Substitutions in a nanobody directed at ribonuclease VapC

A helix-borne tryptophan marked the site on the target, ribonuclease VapC, together with a tyrosine, a leucine and two glycines whose backbone was open to hydrogen bonding. All structures and effects on binding were computed, and none was measured.

Target sequence: MVKALFDTNILIDYLGGVESARTELGRYDYRAISTISWMEVLVGTSSHDEAAMRAWLSSFDVIALDEAVANRAVTIRQERRIRLPDAIVWASAQVNGLLLVSRNTKDFPATEPGVRVPYQI

Starting nanobody (VHH): QVQLQESGGGSVQAGGSLRLSCVASGSSTLFARTDWYRQAPGKQRELVAGISFLGRTRYGDFVKGRFTISRDNAKNTVYLQMDSLKPEDTAVYYCAAEDIANFPDDEKYWGHGTQVTVSS

Predicted complex (target, then binder):
């Protein structure tokens, strides 16, 4: 059973009504997000919607930015021209053996092991 | 349990306007999408307009700028403003909503519908 970690852009697509994002999220029984994605969604959420959004985000396993993830993110940042937030997203997937699902092909090329680019919009 | 209640339907002459309301109530009012559909006798149900959680809108091709979907989050209400109405807009209009956490089920909540009749 494939376990997935979703980059922020997939979550935003879903909240924006993109059917391909809804379909992609539904492919997996186990769904995770990084602390970065959790923060990025909440920063863009109105106070009216905050409680409901937190409840929805809690349906994902939110991967903590712990020492293991942080150390891996540092290495990714040192080896590549990837901004630190994206390096943390990738590290969160790698440390936990999760498939990284993202539309960000610039930072996460589809040719990399453990990266899935599910659709284009 | 979520309930959707439509209102604002009625009879109007061609060229007139109506505003439909869809009020959501119950245990959850968090929807990934809220849509208006319509169904005329003998025809299939068709999408009129939709609004996503983030506020992106979509419209059926037949709308051609005549209808506008909007939302008032404070009232848990989605509106359909219908202008320049034509007799072919005559139908029962249904509000439908899809829970934000609806995986993998595609179940929608449906209202009971409100009749719109446009006379020549």
């Amino acid at each position: 059973m494939v376990k997935a970690l979703f980059d922020t852009n997939i979550l935003i697509d879903y909240l924006g009504g993109v059917e391909s994002a809804r379909t992609e999220l539904g492919r997996y029984d186990y769904r995770a997000i990084s602390t970065i994605s959790w923060m990025e969604v909440l920063v863009g959420t109105s106070s009216h919607d905050e409680a409901a959004m937190r409840a929805w985000l809690s349906s994902f396993d939110v991967i903590a930015l712990d020492e293991a993830v942080a150390n891996r993110a540092v290495t990714i940042r040192q080896e590549r021209r990837i901004r630190l937030p994206d390096a943390i997203v990738w590290a969160s997937a790698q440390v936990n053996g999760l498939l990284l699902v993202s539309r960000n092909t610039k930072d996460f090329p589809a040719t990399e092991p453990g990266v899935r680019v599910p659709y284009q919009i | 349990q979520v309930q959707l209640q439509e209102s604002g339907g009625g009879s109007v002459q061609a060229g007139g306007s109506l505003r439909l309301s869809c009020v959501a109530s119950g245990s959850s009012t968090l929807f990934a999408r809220t849509d208006w559909y319509r169904q005329a006798p003998g025809k299939q149900r068709e999408l009129v307009a939709g609004i996503s959680f983030l506020g992106r809108t979509r419209y059926g091709d037949f709308v051609k700028g005549r209808f506008t979907i909007s939302r008032d989050n404070a009232k848990n209400t989605v509106y359909l403003q219908m202008d320049s109405l034509k007799p072919e807009d005559t139908a029962v209009y249904y509000c439908a909503a899809e829970d934000i956490a609806n995986f993998p089920d595609d179940e929608k909540y449906w209202g009971h519908g409100t009749q719109v009749t446009v006379s020549s």

Residues were numbered sequentially along each chain, not by an antibody scheme, and belong to the binder unless marked as the target's. Each trial was made on, and compared with, the best design so far. Substitutions were carried forward only where stated.

Trial 1. L to Y at position 54 (CDR2), with I to L at position 100 (CDR3), reduced predicted binding. Y54 kept the leucine's contacts with target I12, L15 and G16. L100 still lay against target L15 and W56, but its backbone hydrogen bond moved from target Y14 to W56. These similar contacts did not explain the loss.

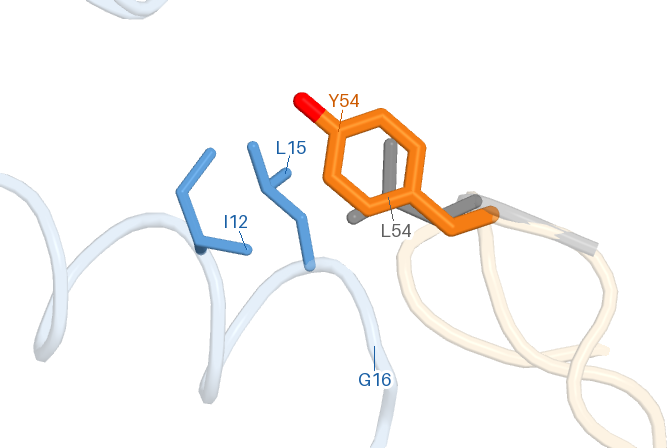
L to Y at position 54, with the old side chain gray, the new one orange and target I12, L15 and G16 blue. These views use one predicted model apiece and draw its polar contacts as dashes; the discussion ignores those that don't recur across predictions.

Trial 2. L to E at position 54 greatly reduced predicted binding. The leucine had rested on target I12, L15 and G16, whereas the variant could not be placed reliably. This nonpolar patch probably offered nothing to repay stripping water from a carboxylate.

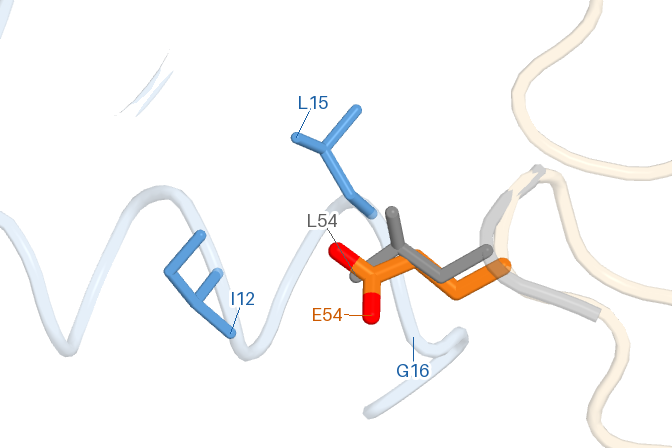
L to E at position 54, with target I12, L15 and G16.

Trial 3. With F to L at position 53 (CDR2) and P to S at position 104 (CDR3), predicted binding was greatly improved, and both were carried forward. L53 kept the backbone hydrogen bond to target L15 but left target D49 and M53. S104 only grazed the target, as proline had, while neighbouring F103 gained a backbone hydrogen bond to target R22 and contact with target G26. Removing proline may have let CDR3 settle, although neither substitution was tested alone.

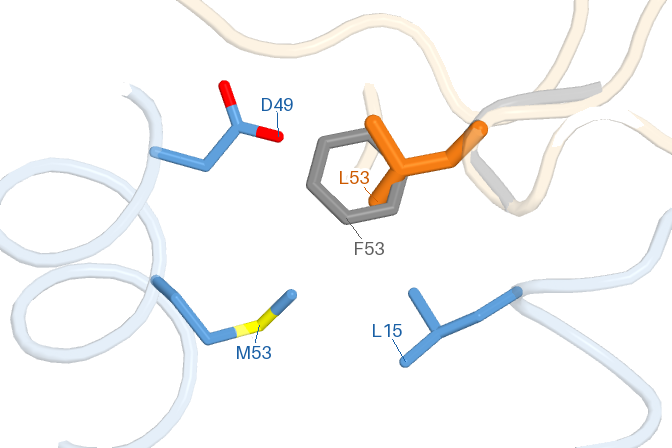
F to L at position 53, with target L15, D49 and M53.

Trial 4. L to S at position 54, with D to P at position 99 (CDR3), sharply reduced predicted binding. No dependable complex emerged. L54 had covered target L15 and G16, while D99 had only brushed target Y14. Either lost hydrophobic contact or a proline-constrained loop could have been responsible.

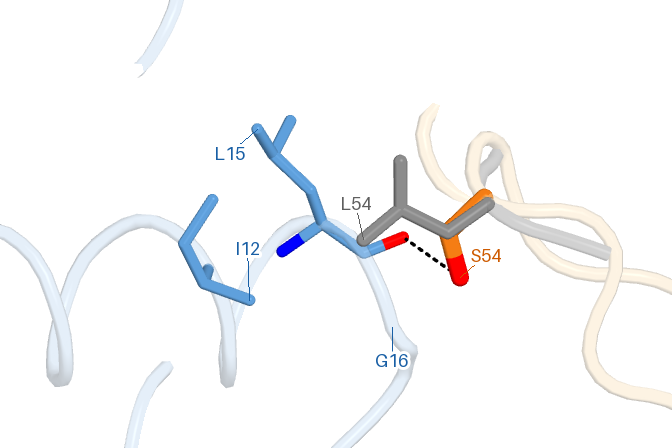
L to S at position 54, with target I12, L15 and G16.

Trial 5. On its own, I to L at position 100 reduced predicted binding. Backbone hydrogen bonds to target Y14 and W56 persisted, but the side chain traded target L15 for Y14, and framework N73 stopped resting on target H48. The β-branched isoleucine apparently fitted better than its isomer.

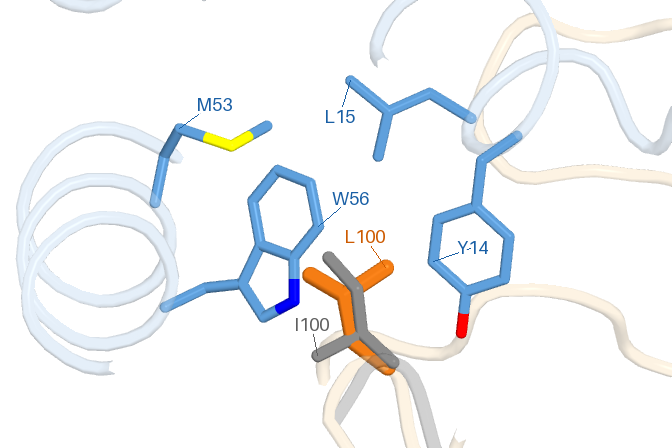
I to L at position 100, with target Y14, L15, M53 and W56.

Trial 6. A to H at position 32 (CDR1) left predicted binding essentially unchanged. Histidine kept alanine's contact with target Y14 and added a hydrogen bond to its backbone. The cost of burying a polar ring may have cancelled that gain.

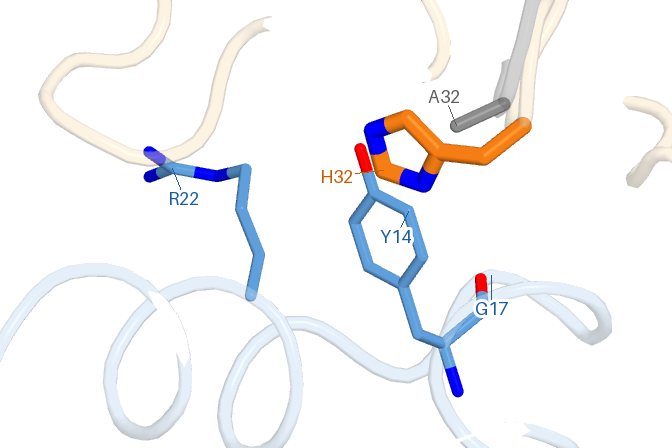
A to H at position 32, with target Y14, G17 and R22.

Trial 7. After S to N at position 52 (CDR2) and I to M at position 100, predicted binding was greatly reduced. The binder shifted, and N52 bonded to the backbone of target L15 instead of G16. M100 kept target W56 but lost Y14 and L15, while L53 lost its backbone bond to target L15. Either longer side chain might have displaced the loops.

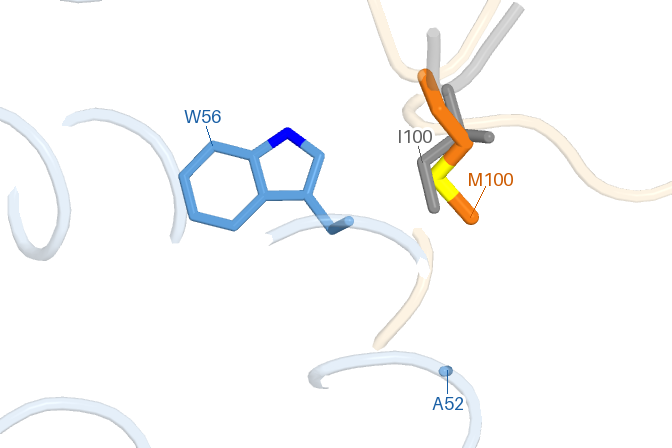
I to M at position 100, with target A52 and W56 and the old binder laid onto the new pose.

Trial 8. A to W at position 101 and D to W at position 105, both in CDR3, strongly reduced predicted binding. W101 reached target A55, W56 and S59, whereas alanine had made little contact. However, the salt bridge from D105 to target R22 vanished, and F103 lost packing against target R22 and G26. The added surface seemingly could not offset these losses.

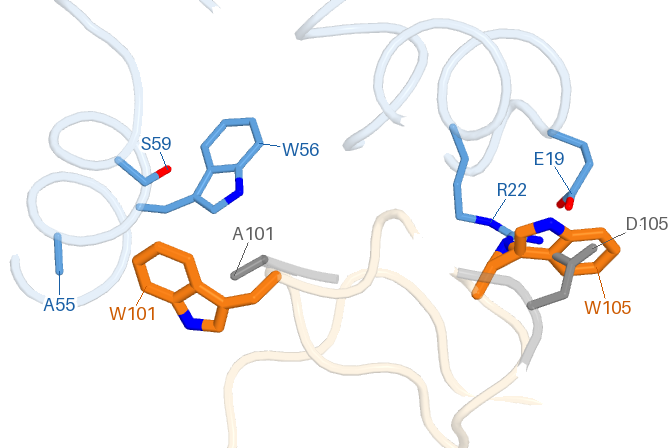
A to W at position 101 and D to W at position 105, with target E19, R22, A55, W56 and S59.

Trial 9. Combining I to V at position 100 with F to S at position 103 greatly reduced predicted binding. The variant had no reliable placement. I100 had covered target L15 and W56, and F103 had spanned target Y14, R22, L25, G26 and R31, so shrinking both probably removed much of the hydrophobic interface.

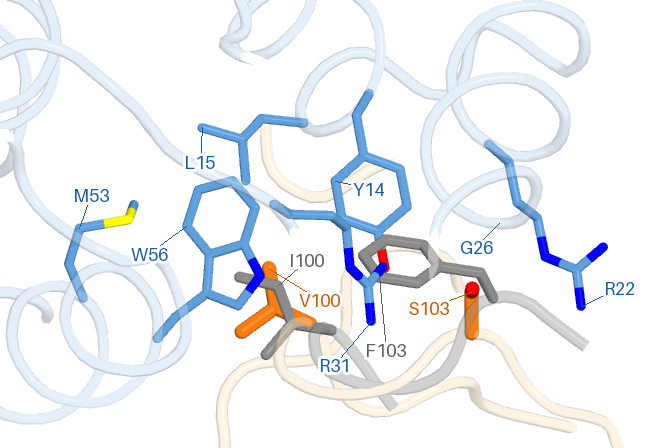
I to V at position 100 and F to S at position 103, with target Y14, L15, R22, R31 and W56.

Trial 10. R to L at position 56 (CDR2), with D to Y at position 99, reduced predicted binding substantially. R56 had lain against target G16, and D99 had scarcely met the target. The new arrangement was too uncertain to reveal a cause.

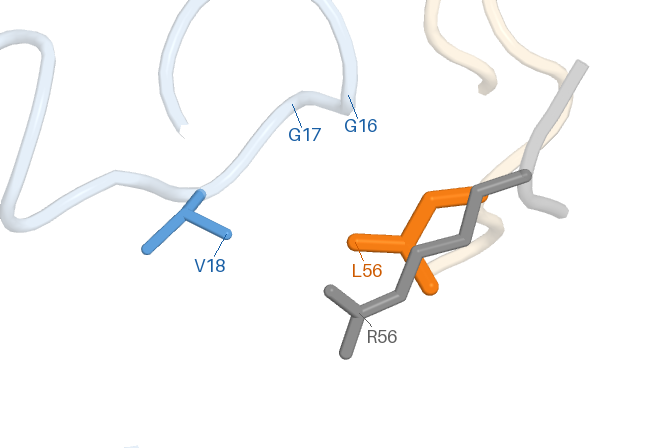
R to L at position 56, with target G16, G17 and V18.

Trial 11. F to Y at position 103 improved predicted binding and was retained. The ring stayed against target Y14, L25, G26 and R31, the backbone bond to target R22 survived, and a hydrogen bond to target W56 appeared. The hydroxyl plausibly gave the indole NH a partner at little cost in packing.

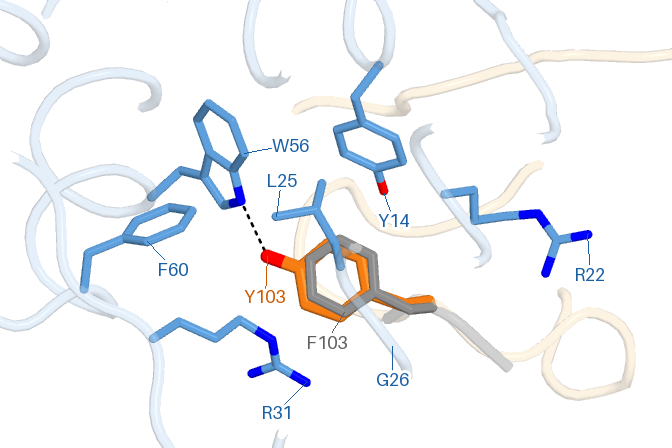
F to Y at position 103, with target Y14, R22, L25, R31 and W56.

Trial 12. With L to I at position 30 (CDR1), predicted binding was reduced. Isoleucine retained target A52 and M53 but lost target D49, suggesting that branching nearer the backbone covered less of this helix.

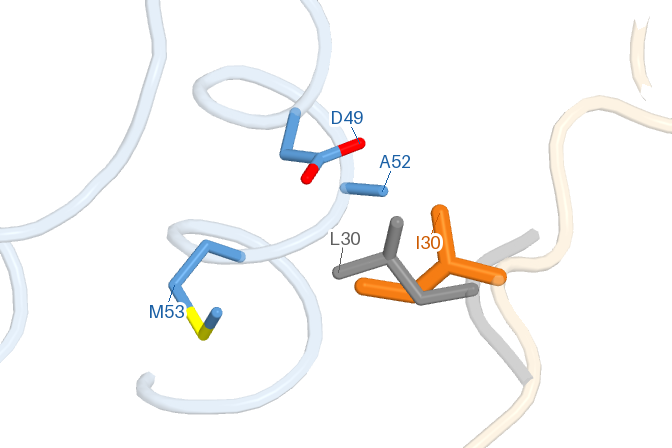
L to I at position 30, with target D49, A52 and M53.

Trial 13. S to D at position 52, with D to K at position 99, greatly reduced predicted binding. D52 touched target L15 but lacked serine's hydrogen bond to the target G16 backbone, and K99 stayed peripheral. R33 lost its salt bridge to target E19, although R71 gained one to target D49. Aspartate's inability to replace a hydroxyl donor may have contributed.

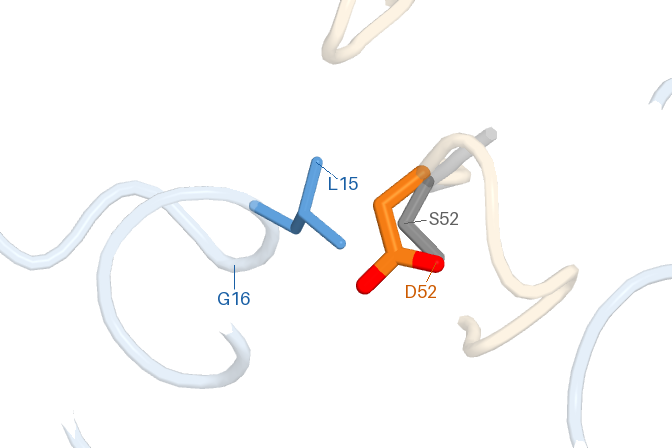
S to D at position 52, with target L15 and G16 and the old binder laid onto the new pose.

Trial 14. Y to Q at position 103 caused a large reduction in predicted binding. Glutamine hydrogen-bonded to target Y14 and touched target R22, but gave up target L25, G26, R31 and W56. A flexible amide seemed a poor replacement for the broad ring.

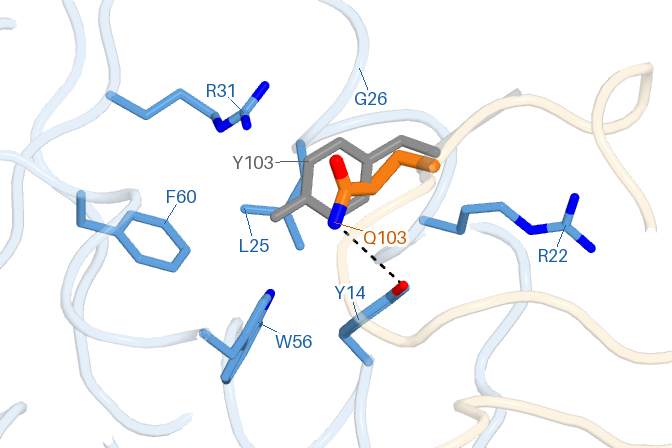
Y to Q at position 103, with target Y14, R22, L25, R31 and W56.

Trial 15. Together, A to V at position 32 and R to N at position 56 improved predicted binding, and both were kept. V32 extended the nonpolar contact from target Y14 to L15 as well. N56 stayed against target G16 and added a hydrogen bond to its exposed backbone. Either gain could have mattered.

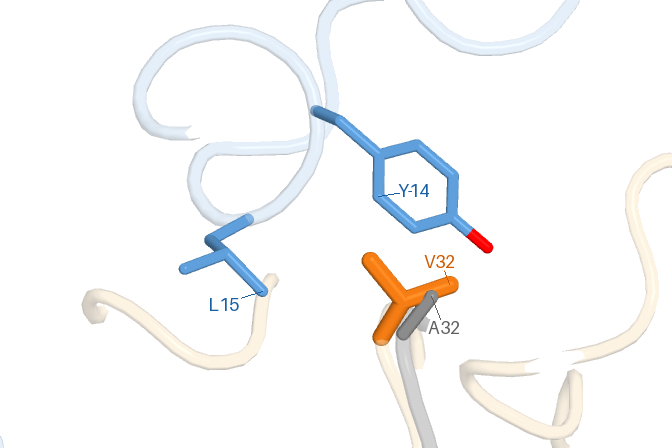
A to V at position 32, with target Y14 and L15.

Trial 16. Y to K at position 103 reduced predicted binding. Tyrosine's packing and hydrogen bonds disappeared, and lysine found no lasting contact. A flexible cation was probably ill suited to a surface flanked by target R22 and R31.

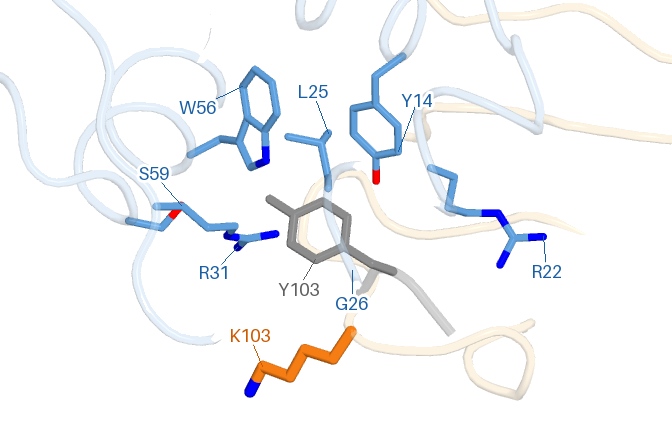
Y to K at position 103, with target Y14, R22, L25, R31 and W56.

Trial 17. When L to I at position 30 was paired with L to Y at position 53, predicted binding was about unchanged. I30 again lost target D49, while Y53 hydrogen-bonded to that residue and reached target M53. The tyrosine may have offset the penalty seen in trial 12.

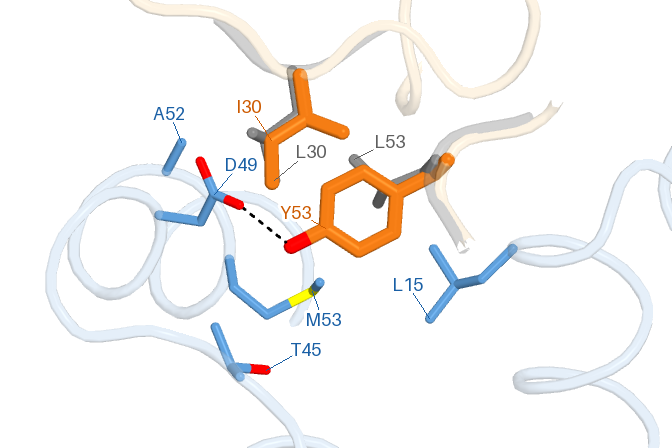
L to I at position 30 and L to Y at position 53, with target L15, D49, A52 and M53.

Trial 18. E to Q at position 98 (CDR3) left predicted binding effectively unchanged. Both residues only skimmed target R22. The original salt bridge had gone in trial 3, so the charge probably contributed little.

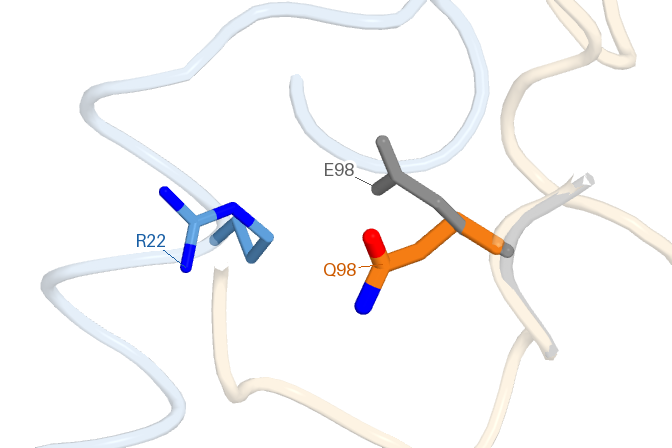
E to Q at position 98, with target R22.

The best design overall came from trial 15 and carried V32, L53, N56, Y103 and S104. Its interface was modelled with confidence, and predicted binding was greatly improved over the start.

Final sequence: QVQLQESGGGSVQAGGSLRLSCVASGSSTLFVRTDWYRQAPGKQRELVAGISLLGNTRYGDFVKGRFTISRDNAKNTVYLQMDSLKPEDTAVYYCAAEDIANYSDDEKYWGHGTQVTVSS

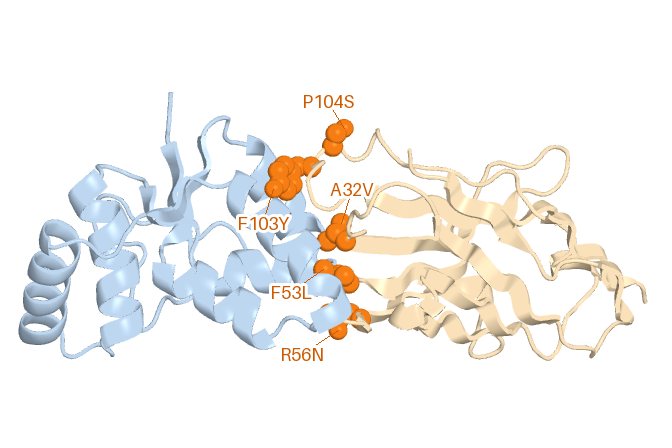
The final complex, with the target pale blue, the binder pale orange and side chains that differ from the start as orange spheres.

The predictions favored an aromatic residue at position 103, preferably tyrosine, lying across target Y14, L25, G26 and R31 and bonding to target W56. They also favored isoleucine at position 100 against target L15 and W56, and leucine at position 30 along target D49, A52 and M53. In CDR2, the preferred arrangement held target L15 and G16 through the small polar S52 and N56 and the backbones and nonpolar side chains of L53 and L54. L53 with S104, and V32 with N56, were supported only as pairs. The predictions disfavored glutamate at position 54 and flexible polar residues at position 103. Less certainly, because these came in paired trials, they argued against replacing S52 or D99 and against adding tryptophans to CDR3.